The target is the HTH-type transcriptional regulator AcrR from Paracoccaceae.

Target sequence: MTNEPFYIDIGDPAGKQRILREGLRLFAEKGLSATSIRDIAAATGLTNPALYKHFKTKDDLALALFERSYSELLKRLMIAVRSEKGFPQRFKAFIAAYASFFDENSHATMFTTDNLATLWPQASERLKHRTVITVLRELLEEGRTAQLVNREEDINLQLSLVIGTLGQVSRQLYLGSFPGPAVRYVDGVTRILRAGLT

Starting binder sequence: GKDDDDDDDDSWLSGSDGSSSWAAFFAALASVSDDELERILAYLLAEGYLTEDEVEEARDDKEMRYIAIQTYRKVKKKEA

This is the structural model for those sequences.
């Protein structure tokens, strides 16, 4: 297990690293709106001026964490899917990569999904070039061409089924509604989703 | 890590000597010459792992290049 989270750049000053770690945890646990600068200062042991040297606003910190988290999730999904051939293997790889990301980065997963609507409009154009939905849509279209995904259904409902299920399972695991890790459910989730996609 | 980081206005100093995924990202990019990259991209395209558009993107974009390199390594590990 590495102790260095993906959202920490090796060139970040130590104070900035602490702000990123504690900010993400608090945003995920308390919610973005409910977390104050004072909460972050207390958690990091930094003064308010020291905090402001790195991030001018809470929103700047939130956007930085969002972009780093979303980009990392996307990279992991793409590597997993592109490393397989054929829809069945690629679809399972997508599910497994999402589950693994959650297991390793539950705060990042929850923060990103809970704040997508608020933070996405502010995200860079680079981030918007390729999305989790773009990757999943391409994958589902591959499955439709292979006659493994129903071509008569609206693909947007199929997208909603997959994303919605992954999001809900992740939230229930995060809240402790059933035991982790998320990867133990990959086979079951894959079977259920594939049945729903036929 | 830098010991004299940007929070020099308080008495708290910290150091970090851990590795990071950021360092792994740049190490992966640096470990592959331009000639090696072209061989990797040609293989991934020919075998159907990447599309032509993705191959072209990897030539100019560091994130897509990283994805290509890591995809190649993962595929080759499975073939071993």
């Amino acid at each position: 297990m590495t102790n260095e989270p993906f959202y920490i750049d090796i060139g970040d000053p130590a104070g900035k690293q602490r702000i990123l770690r504690e900010g993400l945890r608090l945003f995920a646990e308390k919610g973005l709106s409910a977390t104050s600068i004072r909460d972050i200062a207390a958690a990091t042991g930094l003064t308010n001026p020291a905090l402001y040297k790195h991030f001018k606003t809470k929103d700047d910190l939130a956007l930085a964490l969002f972009e780093r988290s979303y980009s990392e999730l996307l990279k992991r999904l793409m590597i997993a899917v592109r490393s397989e051939k054929g829809f069945p293997q690629r679809f399972k790889a997508f599910i497994a990569a999402y589950a693994s990301f959650f297991d390793e980065n539950s705060h990042a997963t929850m923060f990103t999904t809970d704040n997508l609507a608020t933070l996405w409009p502010q995200a860079s154009e680079r981030l918007k070039h390729r999305t989790v939905i773009t990757v999943l849509r391409e994958l589902l279209e591959e499955g439709r061409t292979a006659q493994l995904v129903n071509r008569e259904e609206d693909i947007n409902l199929q997208l909603s089924l997959v994303i919605g299920t992954l999001g809900q399972v992740s939230r229930q695991l995060y809240l402790g509604s059933f035991p982790g890790p998320a990867v133990r459910y990959v086979d079951g989730v894959t079977r259920i989703l594939r049945a729903g996609l036929t | 890590g830098k010991d004299d980081d940007d929070d020099d206005d308080d008495s708290w100093l910290s150091g970090s000597d851990g590795s990071s995924s950021w360092a792994a990202f740049f190490a992966a990019l640096a470990s592959v010459s331009d000639d090696e990259l072209e061989r990797i991209l040609a293989y991934l395209l020919a075998e159907g792992y990447l599309t032509e558009d993705e191959v072209e993107e990897a030539r100019d974009d560091k994130e897509m290049r990283y994805i290509a390199i890591q995809t190649y390594r993962k595929v080759k590990k499975k073939e071993a």

Every structure and outcome described here comes from computation, and no affinity was measured.

The first design made the binder substitutions Glu63→Gln + Tyr66→Arg, both in helix 4. Glu63 had hydrogen-bonded to target Ser71 and formed a salt bridge with target Arg126, while Tyr66 lay against target Lys75. Given these changes, the variant was expected to bind less well than the starting design, which remained the working design. Gln63 only grazed the target, and Arg66 brought a positive charge near Lys75. Lost attraction and new repulsion probably both contributed.

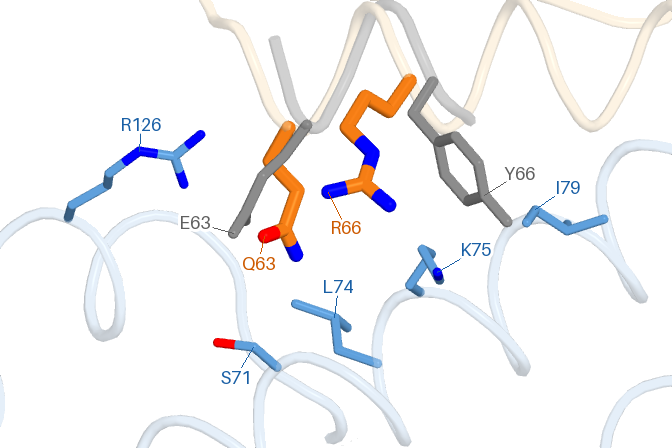
Glu63→Gln + Tyr66→Arg near target Ser71, Lys75 and Arg126, with old side chains gray, new ones orange and target residues blue. Throughout, dashed lines are the polar contacts of just the one model drawn; the text goes by what most predictions agree on, which may be fewer bonds.

Leu50→Met + Glu57→Gln changed a loop residue resting on target Arg82 and a helix 3 residue paired with target Arg130. Should the binder carry both, its affinity was predicted to hold roughly steady, and neither was kept. Met50 scarcely reached Arg82, but Gln57 hydrogen-bonded to Arg130, suggesting that a neutral polar group could stand in for that charge.

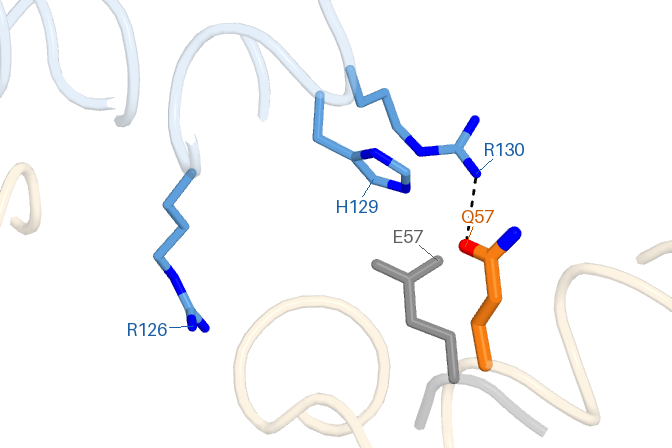
Glu57→Gln beside target Arg126, His129 and Arg130.

In Asp9→Trp + Glu47→Phe, loop residue Asp9 had no stable target contact, whereas Glu47 in helix 2 held target Lys85 through a backbone hydrogen bond and a salt bridge. With the pair in place, modelled binding fell, and it was dropped. Trp9 found no lasting partner, and Phe47 retained only the backbone bond. The missing salt bridge was the likelier cause.

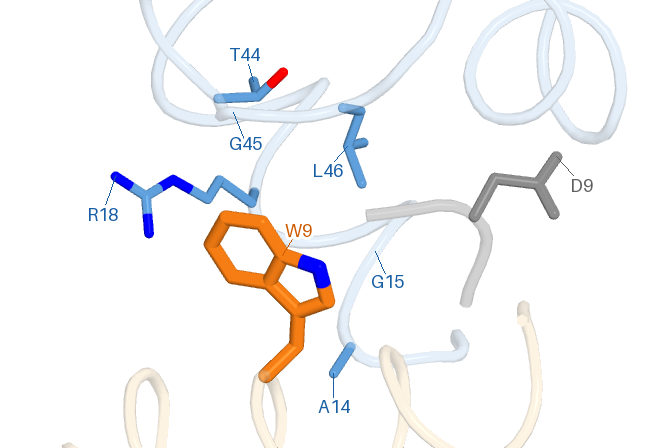
Asp9→Trp near target Ala14, Arg18 and Leu46, with the old binder laid onto the new pose.

Gly18→Tyr + Asp61→Trp altered two loop positions. Gly18 had brushed target Glu4, and Asp61 had formed a salt bridge with target Arg126. This variant was expected to fall far short of the working design and was discarded. It could not be placed reliably on the target, so no new contacts could be read. Bulky rings may have disturbed either loop, since glycine and aspartate often suit turns.

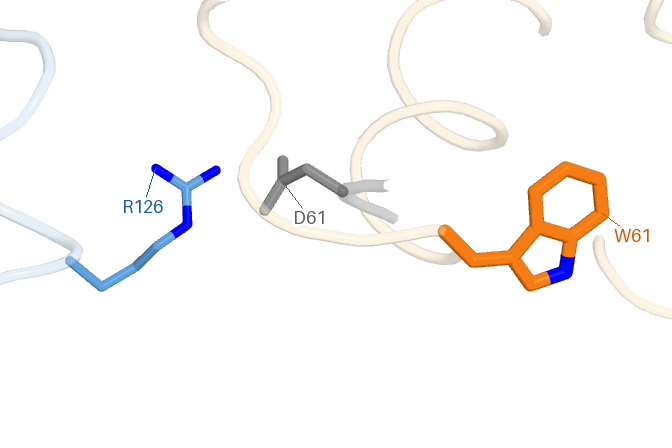
Asp61→Trp beside target Arg126, with the variant laid onto the earlier design's pose.

Next came Tyr49→Asn + Glu57→Arg. The loop residue Tyr49 had leaned on target Ser83 and Lys85, and Glu57 had paired with target Arg130. If the binder carried these substitutions, its computed affinity declined, so both were rejected. Asn49 hydrogen-bonded to the backbone of target Arg82, and Arg57 turned to target His129. These contacts apparently could not make up for the lost ring and the reversed charge.

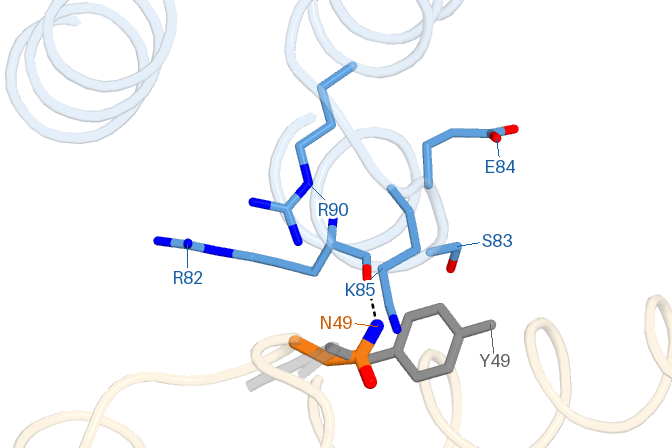
Tyr49→Asn beside target Arg82, Ser83, Lys85 and Arg90.

Ser14→Asp + Thr71→Ile combined a loop position lacking steady contact with a helix 4 residue seated against target Arg82 and Ser83. With both in place, predicted binding stayed about level, and the working design stood. Asp14 remained unengaged, and Ile71 touched Arg82 alone. As the binder shifted, its Ser20 met target Phe6, while its Gly48 and Leu50 lost target Arg90 and Arg82, respectively. Gains and losses may have cancelled.

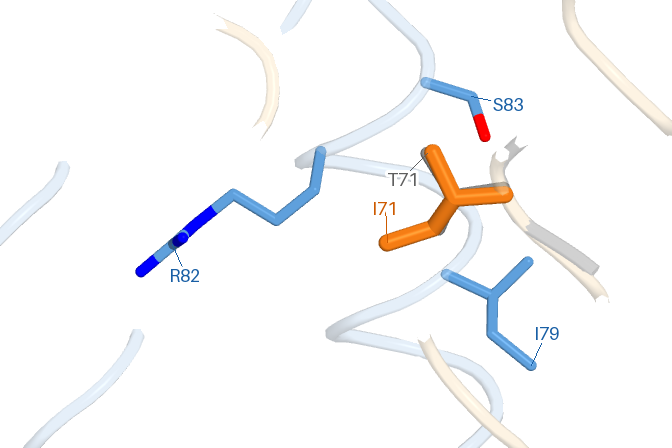
Thr71→Ile beside target Ile79, Arg82 and Ser83.

Tyr49→Phe + Leu50→Phe changed neighbors that had contacted target Ser83 and Lys85, and target Arg82, respectively. Given these substitutions, the variant was expected to roughly equal the working design in binding, and it was not adopted. Phe49 covered target Ser83 through Lys85 and made a backbone hydrogen bond to target Arg90, while Phe50 stayed on Arg82. The tyrosine hydroxyl therefore seemed dispensable.

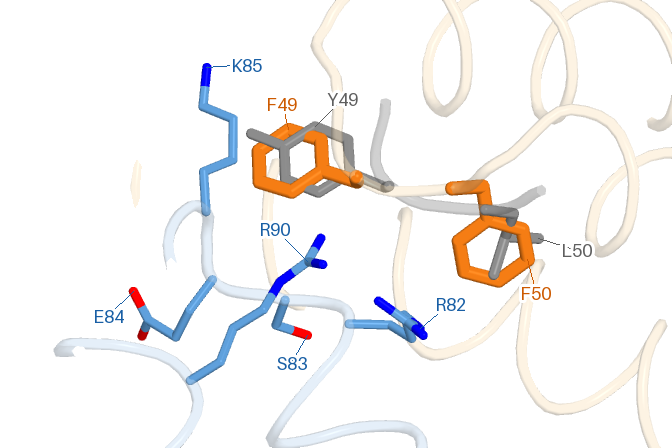
Tyr49→Phe + Leu50→Phe along target Arg82 through Lys85, with Arg90.

In Phe26→Asn + Lys78→Arg, Phe26 in helix 1 had no regular target partner. Lys78 in helix 4 had hydrogen-bonded to the backbone of target Ser83 and paired with target Glu84. Should the binder carry both changes, its affinity was predicted to rise, and this became the working design. Arg78 kept the same partners, and Asn26 gained none. Arginine's broad guanidinium group might have engaged them better, but the pose also moved, and neither substitution could be credited alone.

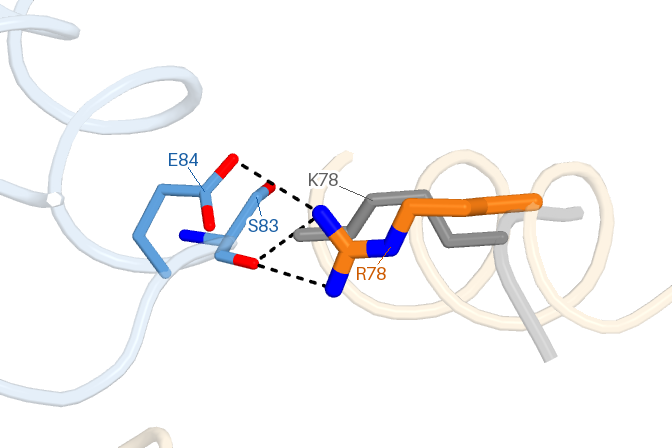
Lys78→Arg beside target Ser83 and Glu84.

Glu54→Arg + Glu63→Asp followed. In helix 3, Glu54 had packed and paired with target Arg82, though it lay near the like-charged target Glu138. Glu63 now hydrogen-bonded to target Ser71. With these substitutions, modelled binding fell sharply, and they were abandoned. No dependable complex emerged. Arg54 would plausibly repel Arg82, and the shorter Asp63 might not reach its partner.

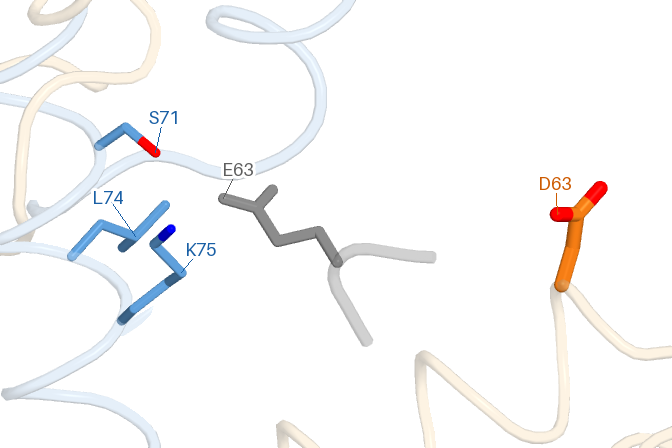
Glu63→Asp near target Ser71, Leu74 and Lys75, with the variant laid onto the earlier design's pose.

Asp9→Asn + Lys74→Ser replaced an unengaged loop residue and a helix 4 lysine lying against target Ser83. The variant was expected to bind about as well as the working design, which was retained. Asn9 still had no steady contact, while Ser74 hydrogen-bonded to Ser83, apparently an even trade for the lysine's packing.

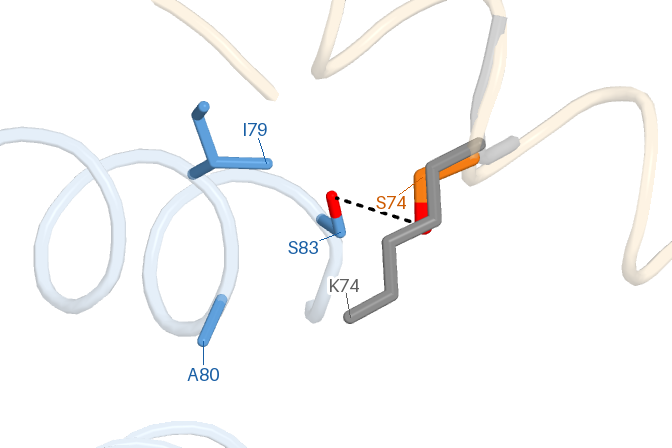
Lys74→Ser near target Ile79, Ala80 and Ser83.

Asp6→Ala + Glu63→Tyr changed another loop residue without a stable partner and removed the glutamate bonded to target Ser71. If the binder carried this pair, its computed affinity dropped, and the pair was set aside. Ala6 made no lasting contact. Tyr63 hydrogen-bonded to the target backbone at Ser71 and Lys75 and packed against target Leu74, Lys75 and Met78. However, binder Met64 lost Met78 and binder Glu57 lost target His129, so accommodating the ring may have displaced useful contacts.

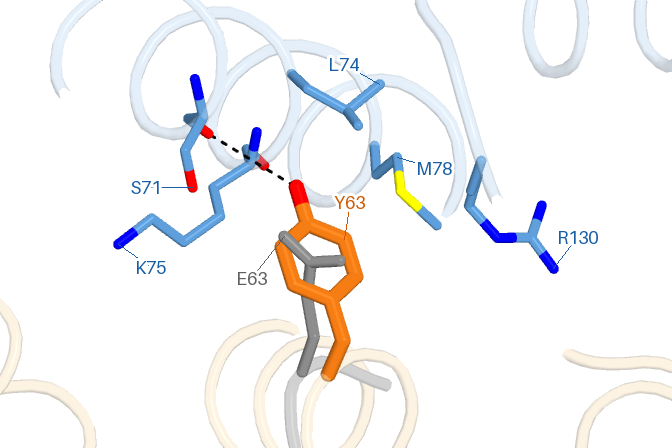
Glu63→Tyr among target Ser71, Leu74, Lys75 and Met78.

Before Tyr49→Arg + Gln70→Glu, Tyr49 spanned target Ser83 through Lys85 and bonded through its backbone to target Arg90, while Gln70 in helix 4 touched target Ile79. With the two in place, predicted binding stayed near level, and neither was carried forward. Glu70 kept Ile79. Arg49 hydrogen-bonded to the backbone of target Arg82 and Ser83 and lay along Lys85 despite their like charges. Its length may have let it stand in for the ring, although contacts shifted elsewhere too.

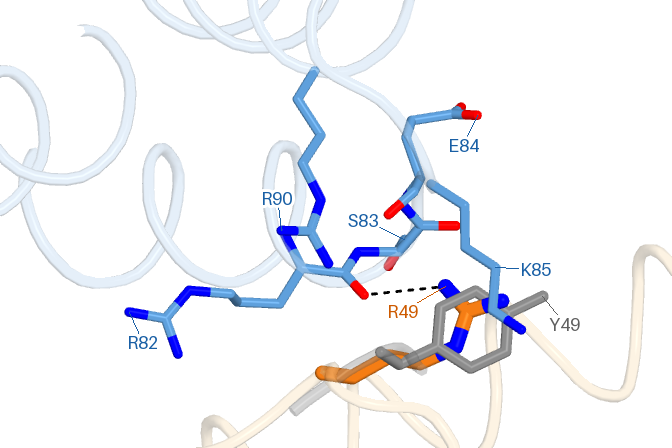
Tyr49→Arg along target Arg82 through Lys85, with Arg90.

Ser20→Gly + Thr71→Ala shortened two side chains. Loop residue Ser20 had hydrogen-bonded to the backbone of target Phe6 and Ile8 and touched target Asp9, while Thr71 sat against target Arg82 and Ser83. Given these changes, the variant was expected to surpass the working design in binding, and it took over that role. Gly20 only skimmed Phe6, Ala71 kept both partners, and binder Tyr49 gained contact with Arg82. Alanine, which favors helices, may have let helix 4 settle better, though its effect was not separated from glycine's.

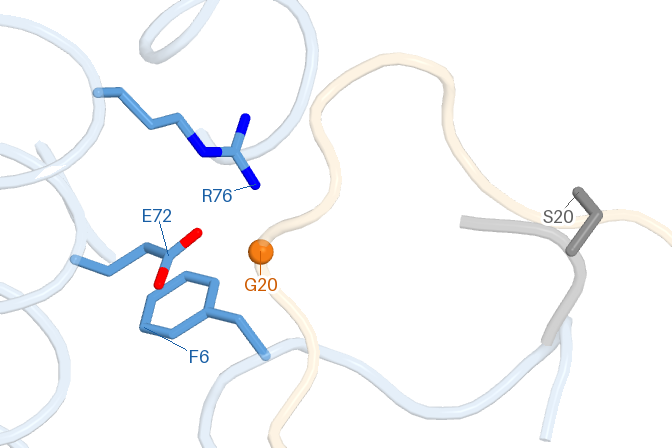
Ser20→Gly near target Phe6, Glu72 and Arg76, with the old binder laid onto the new pose.

In Asp4→Leu + Val75→Ile, loop residue Asp4 had no consistent contact, and Val75 in helix 4 rested on target Ser83. Should the binder carry them, its affinity was predicted to change little, so they were left out. Leu4 stayed unengaged and Ile75 kept Ser83. Binder Ser21 gained a hydrogen bond to target Glu72, while other contacts lapsed, including the salt bridge that Glu63 had regained with target Arg126. The extra methyl group seemed merely tolerated.

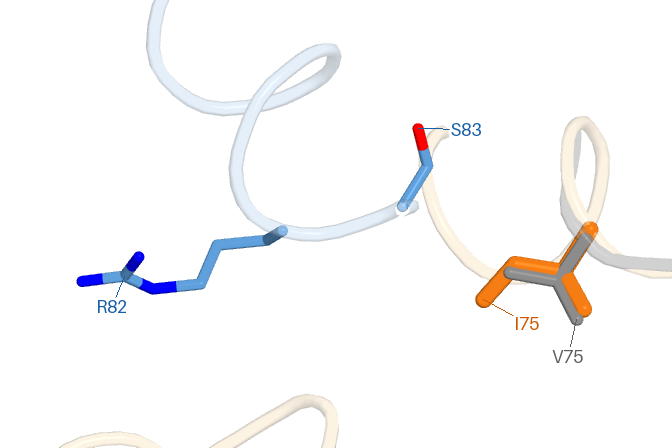
Val75→Ile beside target Arg82 and Ser83.

Ser16→Pro + Ser21→Thr changed two loop serines, the first without steady contact and the second just reaching target Phe6. With these in place, modelled binding stayed about level, and the working design was unchanged. Pro16 found no partner, and Thr21 packed against Phe6. That gain may have been offset as binder Tyr49 left target Arg82 and binder Glu63 left target Arg126.

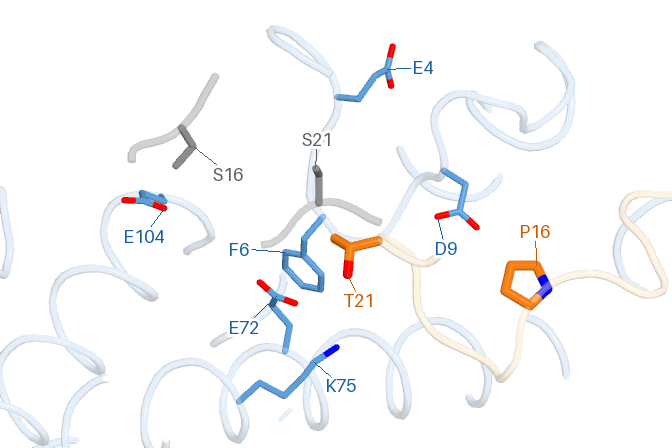
Ser16→Pro + Ser21→Thr with target Glu4, Phe6, Asp9 and Glu72.

Ile67→Leu + Val75→Ala altered the face of helix 4, where Ile67 had nestled among target Lys75, Met78 and Ile79, and Val75 had met target Ser83. This variant was expected to bind far less well than the working design and was rejected. Leu67 lost Lys75, Ala75 hardly reached Ser83, and binder Tyr49 and Glu54 no longer packed against target Arg82. Changing both shape and volume probably loosened the fit, even though the side chains remained hydrophobic.

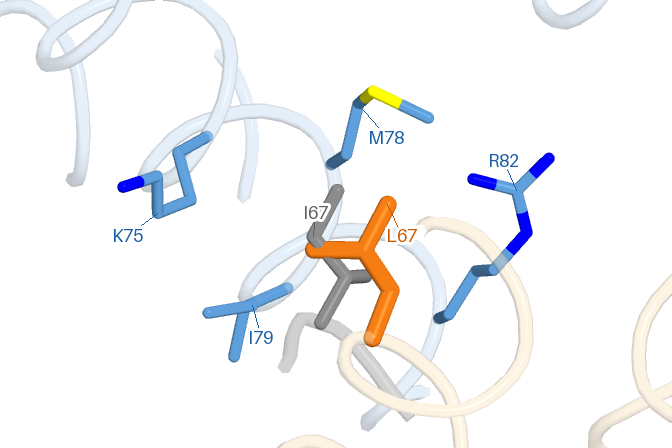
Ile67→Leu among target Lys75, Met78, Ile79 and Arg82.

Tyr49→Leu + Glu54→Gln removed the ring covering target Arg82 through Lys85 and the charge paired with Arg82. If the binder carried both, its computed affinity fell steeply, and neither was kept. The binding pose was too uncertain to interpret. Both replacements of Glu54 had accompanied this result, pointing toward its negative charge, although leucine may also have covered too little surface.

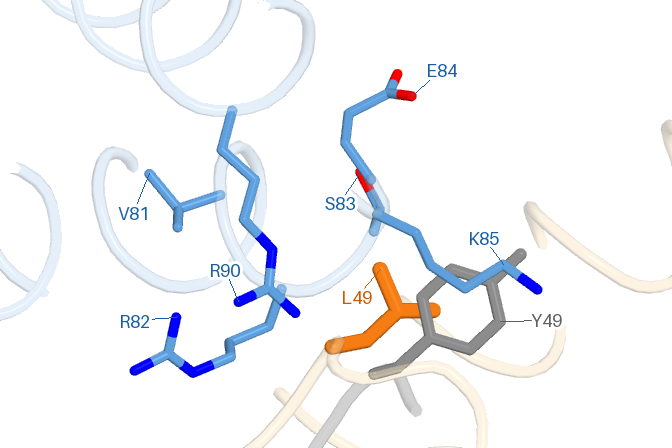
Tyr49→Leu near target Arg82, Ser83, Lys85 and Arg90, with the variant laid onto the earlier design's pose.

In Gly48→Ser + Glu63→Tyr, loop residue Gly48 had made a backbone hydrogen bond to target Arg90, and Glu63 had paired with target Arg126. With this combination in place, predicted binding fell, and the working design stood. Ser48 lost the hydrogen bond, while Tyr63 lay against target Met78 and Arg130. Serine may have strained the loop, but tyrosine had now accompanied a decline with two different partner substitutions, making it a suspect too.

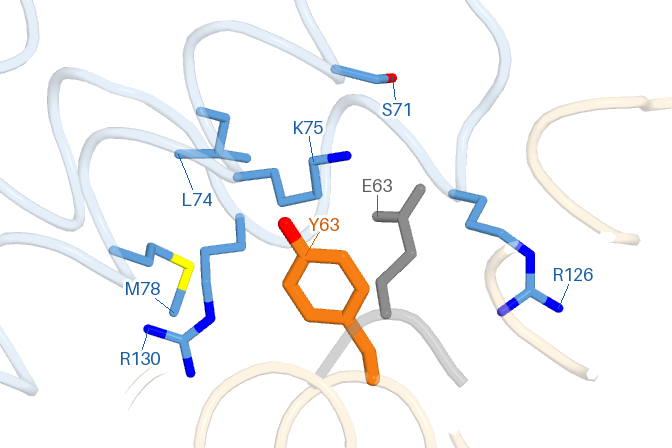
Glu63→Tyr near target Met78, Arg126 and Arg130.

The best design overall carried Ser20→Gly + Phe26→Asn + Thr71→Ala + Lys78→Arg. It was predicted to bind far better than the starting design, with a confidently modelled interface.

Final binder sequence: GKDDDDDDDDSWLSGSDGSGSWAAFNAALASVSDDELERILAYLLAEGYLTEDEVEEARDDKEMRYIAIQAYRKVKKREA

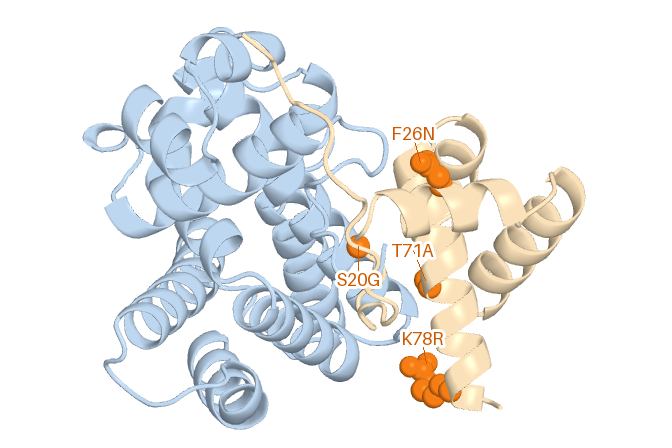
The whole final complex, with the target pale blue, the binder pale orange and side chains that differ from the start shown as orange spheres.

The predictions favored a binder whose helix 4 fitted closely along target Lys75 through Glu84. That meant Met64, Tyr66 and Ile67 against the target's Lys75, Met78 and Ile79 patch, a small alanine at binder position 71, valine or isoleucine at 75, and arginine at 78 reaching target Glu84. In the binder's loop, they favored glycine at 48 and a large side chain at 49, where tyrosine, phenylalanine and arginine all served.

The target's positive charges were best met by binder glutamates: Glu47 at Lys85, Glu54 at Arg82 and Glu63 near Arg126. Binder position 57 tolerated glutamine, and position 74 serine. The predictions disfavored removing the acids at 47, 54 or 63, shortening Glu63, placing arginine at 54, 57 or 66, crowding positions 18 and 61 with rings, and loosening the packing at 67 and 75. Because substitutions always came in pairs, each of these preferences remained an inference.